Target, a Toprim domain-containing protein (possibly a single domain of it): MGNILNFMLTDQIRSMKREAEALPDLVVVVEGKKDKAVLEYFGFKNVIEIAGKPLEEVVDEVKEFKEAAILTDFDDEGRRKASRLAKLFNSLGIKNYFHLRRKFKRLFKVCKVEELFSLIKLLGDDYYGETCSIHDKIFNRSRIFMRRNSRKARCNRGYIRPD

Starting design, a 79-residue helical minibinder: SAEFRRQALEFHDRFARKVEASPLDPNVLRRAREMLARARRKIESGEGVEEALRDMMAFAAEHDEVSDLMDEAKDELAQ

Predicted complex (target, then binder):
């Protein structure tokens, strides 16, 4: 069953890459360096790390943009940060592109964007040296990743499936 | 390939069974049934198998409850 699971994961990654390609002027706010590397892999050109800065400082960095997406963690703390940032963006007339946050969560079912970091490093290798062994590596990682994703519903304490 | 088509059909049928067993919104269920029927025909014919998989994934990406059902079907295949 590895062939279709690899196809499906690859297609989900391509879908996110198409999103980035369609939105070259979008700024994306993330938690840290690994999250940023993931978003840059997908092709987002303007990625800003919170990196423990006060949110007012983060907003000051994004105020030059018309539209921003918020990809903080998908757990309770990350949702609170997203809510605070969304309010600040609204007060400054910066449109919150919530679709990206929703899409990312639906496609990958992670609790943190950075959880894709090891996968994108593997796919980078596949990009430059595709072989049967590379596809097998993707399959093993995607099987483990898919099982963890199924269990990630618990990162939302909300009733049933808050997504 | 014949093996890829076989895997796609198994995935489709597992996913379709979950869709039928789930209390989905009636409009979502109707649209899911239509999409799944079209996808099945493409897989059975052997023409457009990848397109059928993309159609199922695109539909699931628009509907949270359907996305969860698809993940369950994927998990069963990963066993």
């Amino acid at each position: 069953m590895g062939n279709i699971l690899n196809f499906m994961l690859t297609d989900q990654i391509r879908s996110m890459k198409r999103e980035a390609e369609a939105l070259p002027d979008l700024v994306v706010v993330v938690e840290g360096k690994k999250d940023k590397a993931v978003l840059e892999y997908f092709g987002f050109k303007n990625v800003i790390e919170i990196a423990g800065k006060p949110l007012e400082e983060v907003v000051d960095e994004v105020k030059e943009f018309k539209e921003a997406a918020i990809l903080t963690d998908f757990d309770d703390e990350g949702r609170r940060k997203a809510s605070r940032l969304a309010k600040l963006f609204n007060s400054l007339g910066i449109k919150n592109y919530f679709h990206l946050r929703r899409k990312f969560k639906r496609l990958f079912k992670v609790c943190k964007v950075e959880e894709l970091f090891s996968l994108i490093k593997l796919l980078g290798d596949d990009y430059y040296g595709e072989t049967c062994s590379i596809h097998d590596k993707i399959f093993n990682r995607s099987r483990i990743f898919m099982r963890r994703n199924s269990r990630k519903a618990r990162c939302n304490r909300g009733y049933i499936r808050p997504d | 390939s014949a093996e890829f088509r076989r895997q796609a059909l198994e995935f489709h049928d597992r996913f379709a069974r979950k869709v039928e067993a789930s209390p989905l919104d009636p409009n979502v269920l109707r649209r899911a049934r239509e999409m799944l029927a079209r996808a099945r025909r493409k897989i059975e014919s052997g023409e457009g198998v990848e397109e059928a998989l993309r159609d199922m994934m695109a539909f699931a990406a628009e509907h949270d409850e359907v996305s969860d059902l698809m993940d369950e079907a994927k998990d069963e295949l990963a066993q």

The site centers on a helix near the target's N-terminus, where I4, F7 and M8 form a hydrophobic patch beside the acidic D11. A second, basic patch includes target R106 and K109. The binder covers both with helices 1, 3 and 4. All structures and binding effects here are computed, not measured.

Each variant is built on the best design so far, called the reference, and compared with it. Mutations are always in the binder, and target residues are marked as such.

F4V/Q79H changes F4 in helix 1, which rests on target N3, I4 and F7, and the terminal Q79, which grazes target R147. The variant ranks lower. V4 only brushes target I4 and H79 has no lasting partner. Valine is probably too short to cover the patch.

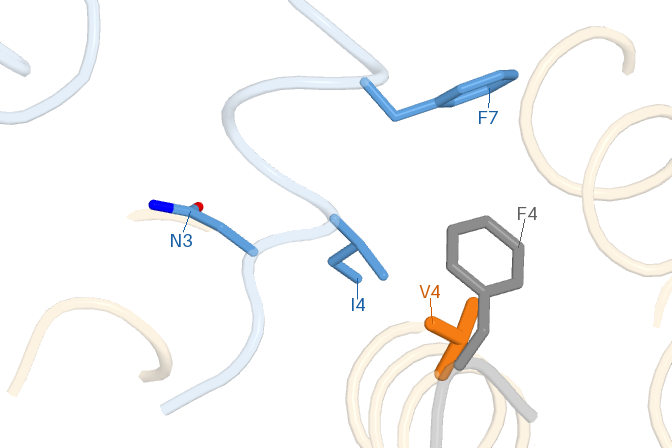
F4V beside target N3, I4 and F7, with the old side chain gray, the new one orange and target residues blue. Here and below, any dashes link polar atoms that lie close in one sampled model; the description keeps to bonds found in a majority of the models.

F4L/E10D replaces the same phenylalanine and shortens E10, which lies against target M1. The rank is essentially unchanged, so the reference stays. L4 keeps target N3 and I4 but misses F7, and D10 hardly reaches target M1. Binder L53 and L77 now meet target I4, which may compensate.

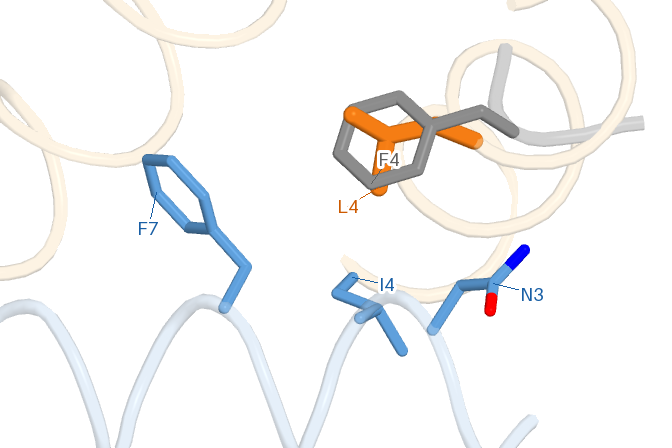
F4L with target N3, I4 and F7.

In Q7I/E10R/D64Q/A78Y, the outgoing Q7 hydrogen-bonds to the backbone of target I4, E10 touches target M1, D64 forms a salt bridge with target R106, and A78 makes a backbone hydrogen bond to target R143. The calculation disfavors the set. Y78 lies against target R143 and R147, but R10 finds no partner, and the hydrogen bonds and salt bridge are gone. The added packing apparently does not repay those losses.

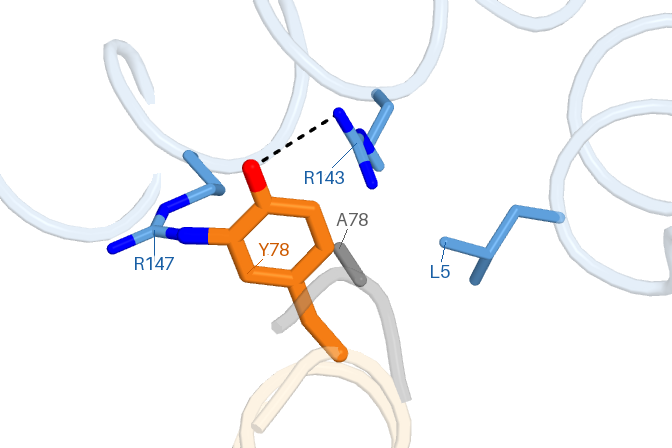
A78Y with target L5, R143 and R147.

R6F/E10L/R54W/Q79W alters R6 and E10 near target M1, Q79 near target R147, and R54 in helix 3, which leans on target F7 and pairs with target D11. The predicted effect is strongly negative. No reliable pose emerges, so contacts cannot explain it, though removing the charge partner of target D11 is one candidate.

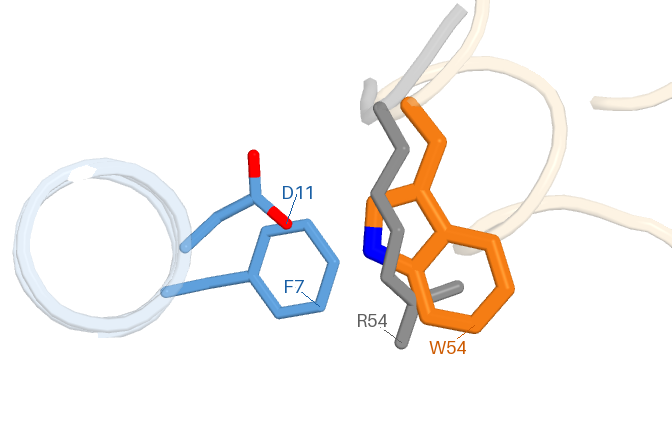
R54W with target F7 and D11.

F4D/L53I/A61G/S67E changes F4 and L53, both touching target F7, and A61 and S67, both hydrogen-bonded to target R106. It is predicted to weaken binding. E67 gains a salt bridge with target K109 and I53 adds target M8, but G61 loses its hydrogen bond and D4 only hydrogen-bonds to target N3. An acid is probably a poor cover for the hydrophobic patch.

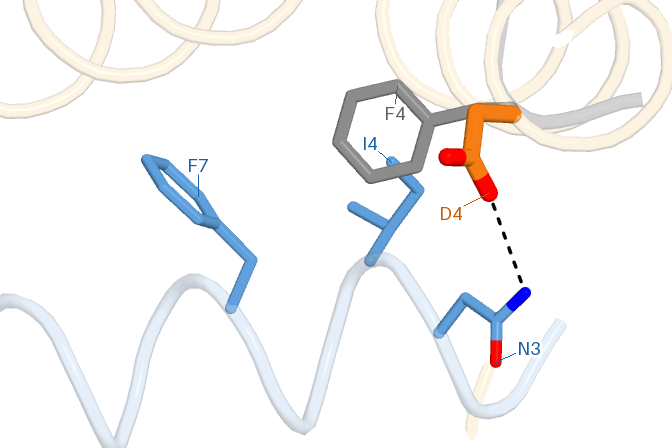
F4D with target N3, I4 and F7.

M70I/K74Y/D75Y/L77V lies along helix 4. M70 has no steady partner, K74 lies on target L5 and M8, D75 hydrogen-bonds to target S150, and L77 touches target M1. This variant ranks lower. Y74 and V77 merely keep the old contacts, while I70 and Y75 make none. Loss of the D75 hydrogen bond and of the salt bridge from binder D68 to target K109 may account for it.

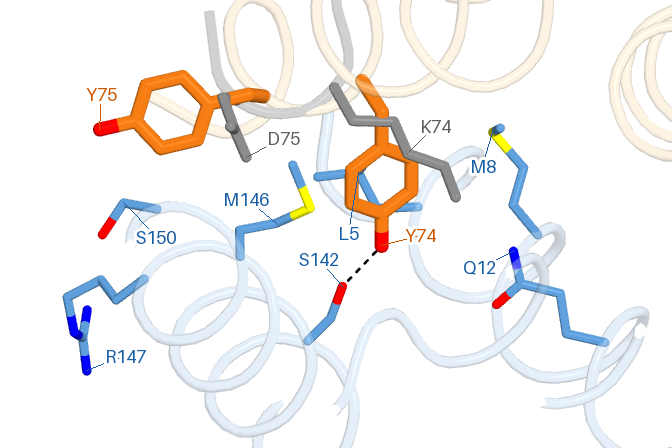
K74Y/D75Y with target L5, M8, Q12, S142, M146, R147 and S150.

A8M/Q79Y enlarges two residues that only skim the target, A8 at target I4 and Q79 at target R147. The calculation strongly disfavors it. M8 of the binder settles against target I4, and Y79 stays marginal. Elsewhere M57 leaves target F7 and D68 leaves target K109, hinting at a shifted fit, but the contacts hardly explain so large a drop.

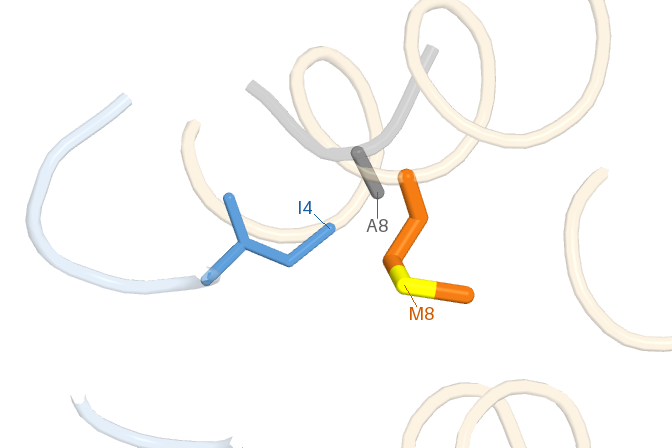
A8M with target I4.

L53F/D68K replaces L53, on target F7, and reverses the charge of D68, the partner of target K109. It ranks far lower. F53 touches target I4 and F7, but K68 has no steady contact and A61 loses its hydrogen bond to target R106. The likelier culprit is a lysine facing the basic patch.

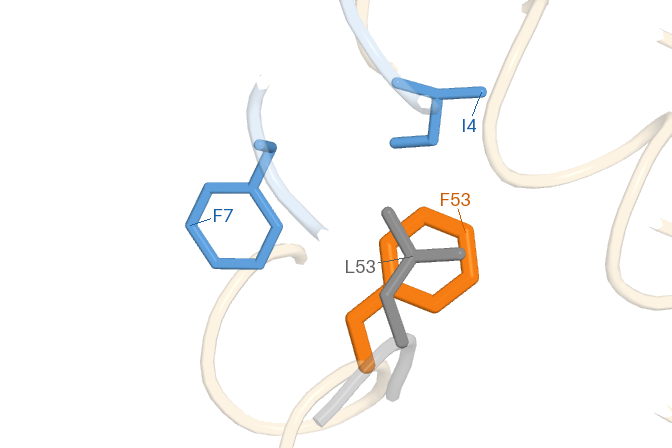
L53F with target I4 and F7.

M57Q/D71S changes M57, which sits against target F7, M8 and D11, and D71, which touches target K109. The predicted effect is positive, and this becomes the reference. Q57 hydrogen-bonds to target D11, Q12 and the backbone of M8, while S71 only grazes target K109 and S150. An amide plausibly suits this polar edge of the patch, although the two mutations are not separated.

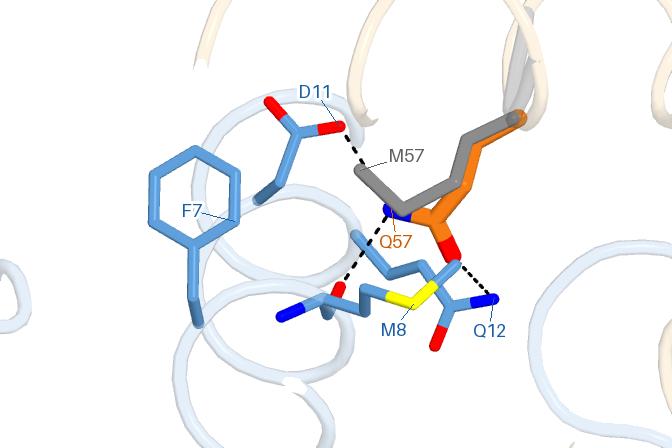
M57Q with target F7, M8, D11 and Q12.

F4N/D64Q puts amides in place of F4, on target N3, I4 and F7, and D64, paired with target R106. The variant is disfavored by the calculation. N4 hydrogen-bonds to target N3 and Q64 to target R106. These bonds seem to be poor substitutes for ring packing and a salt bridge.

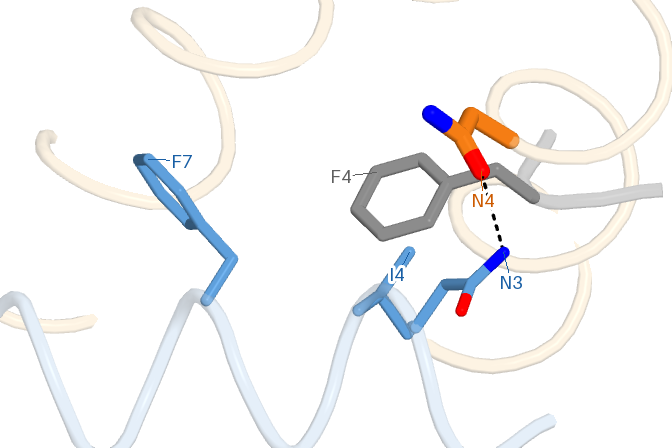
F4N with target N3, I4 and F7.

F4Y/A61L adds a hydroxyl to the ring on target N3, I4 and F7, and enlarges A61, which holds target R106 through a backbone hydrogen bond. It is predicted to strengthen binding, and both mutations carry forward. Y4 covers target G2, N3 and I4. L61 keeps the hydrogen bond and adds packing on target R106 and L107, a plausible source of the gain. Binder contacts with target M1 fall away.

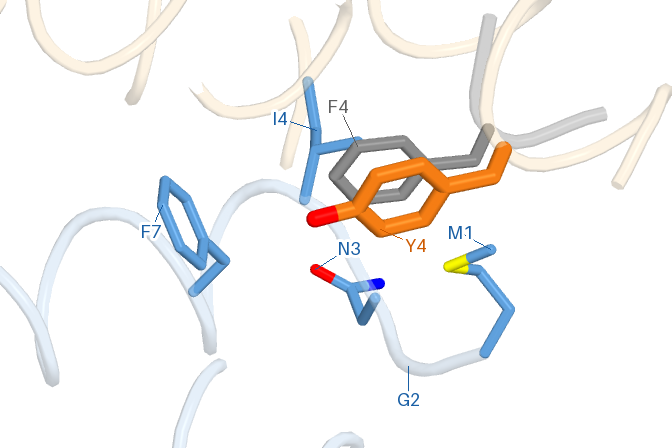
F4Y with target M1, G2, N3, I4 and F7.

Q57M/K74L undoes the glutamine bonded to target M8, D11 and Q12, and replaces K74, which lies on target L5 and M8. The pair ranks lower. M57 touches target M8 and D11 without hydrogen bonds, and L74 keeps only target M8. This fits a preference for glutamine at 57, though K74L may contribute.

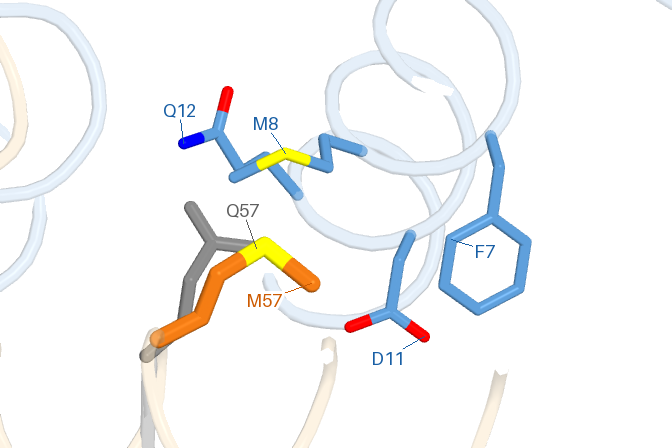
Q57M with target F7, M8, D11 and Q12.

E62G/M70L concerns two fringe residues, E62 just reaching target R106 and M70 just reaching target M8. The predicted effect is neutral, and neither is kept. G62 and L70 make the same faint contacts, suggesting that these side chains matter little here.

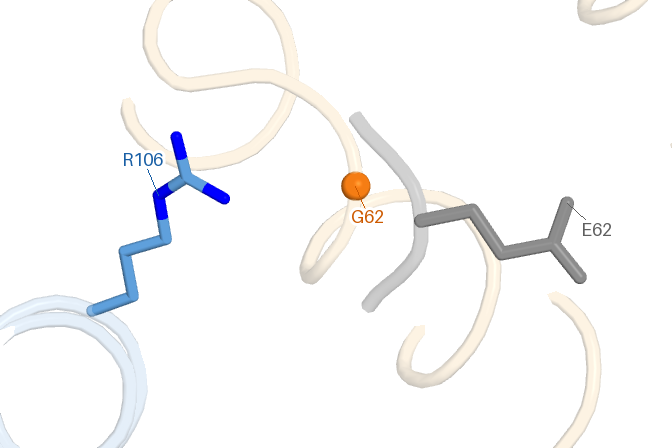
E62G with target R106.

Y4F/L53W/D64E/M70L changes Y4 on target G2, N3 and I4, L53 on target I4, F7 and M8, D64 paired with target R106, and the peripheral M70. The calculation favors it, making it the new reference. F4 regains target F7. W53 spans target F7, M8, D11 and Q12 and hydrogen-bonds to D11, while E64 pairs with target K105 and L70 has no steady partner. Binder R54 bridges to target D11, and K74 bonds to target Q12. Tryptophan, a broad ring with an NH donor, may suit this boundary between nonpolar and acidic surface, but no mutation is isolated.

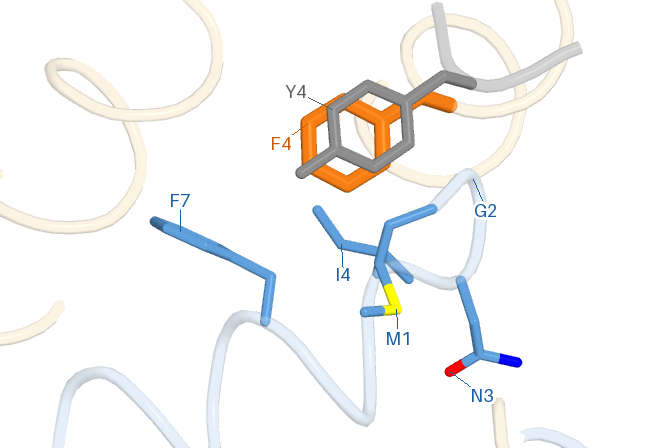
Y4F with target M1, G2, N3, I4 and F7.

F4Y/L61M/D68E/E72D makes conservative swaps at F4 (on target G2, N3, I4 and F7), L61 (on target K103, R106 and L107), D68 (paired with target K109) and E72 (no steady contact). The predicted effect is negative. E68 keeps its salt bridge and D72 stays free, but Y4 loses target G2 and F7, M61 loses target K103, and E64 parts from target K105. Small losses probably add up.

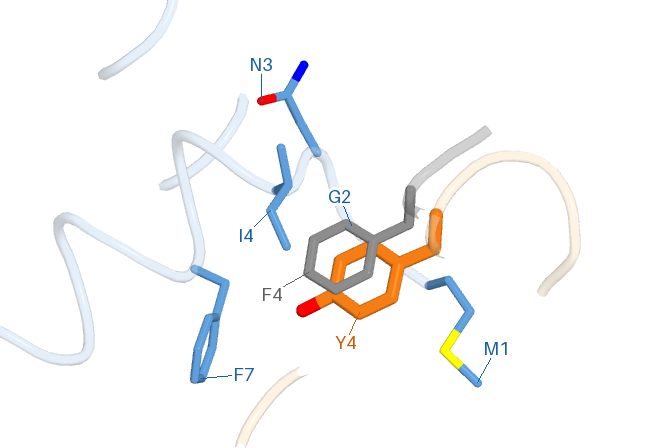
F4Y with target M1, G2, N3, I4 and F7.

F4M/A8N/Q57A/L69Y replaces F4 on the hydrophobic patch, A8 at the edge of target I4, Q57 on target Q12 and L107, and L69, which has no steady contact. It ranks far lower. The pose is too uncertain to give contacts, although removing the ring at 4 and the amide at 57 together could be responsible.

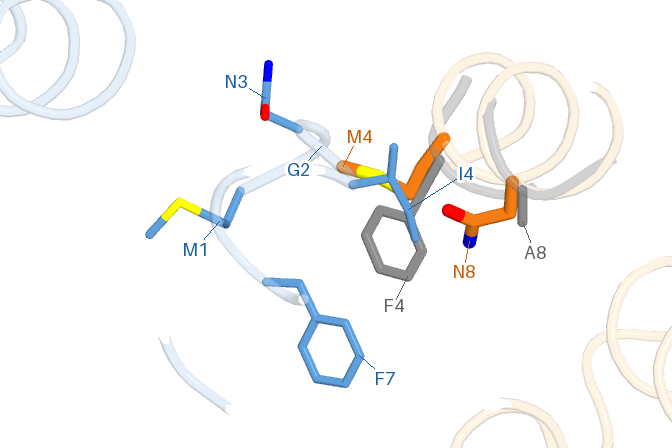
F4M/A8N laid onto the reference's pose, with target M1, G2, N3, I4 and F7.

The best design overall carries L53W/M57Q/A61L/D64E/M70L/D71S. It ranks far higher than the start, and its interface is predicted with confidence.

Final design: SAEFRRQALEFHDRFARKVEASPLDPNVLRRAREMLARARRKIESGEGVEEAWRDMQAFALEHEEVSDLLSEAKDELAQ

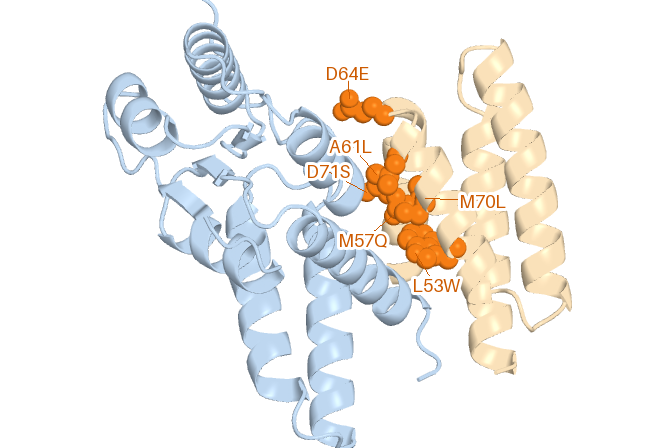
The final complex, with the target pale blue, the binder pale orange and side chains that differ from the start as orange spheres.

Against this target, the predictions favor an aromatic ring at binder position 4 over target I4 and F7, with leucine apparently tolerated. Where that patch meets target D11 and Q12, they favor side chains that both pack and make polar bonds: W53, R54, Q57 and K74. At the basic patch they favor leucine at 61, against target K103, R106 and L107, and acids at 64 and 68, paired with target K105 and K109. Binder Q7, F11, E50, S67 and L77 complete the interface.

Disfavored variants include those with a small or polar residue at 4, a neutral amide at 64, a positive charge at 68, a larger residue at 8 or an aromatic at 79. All variants combine mutations, so these single-position preferences remain inferences.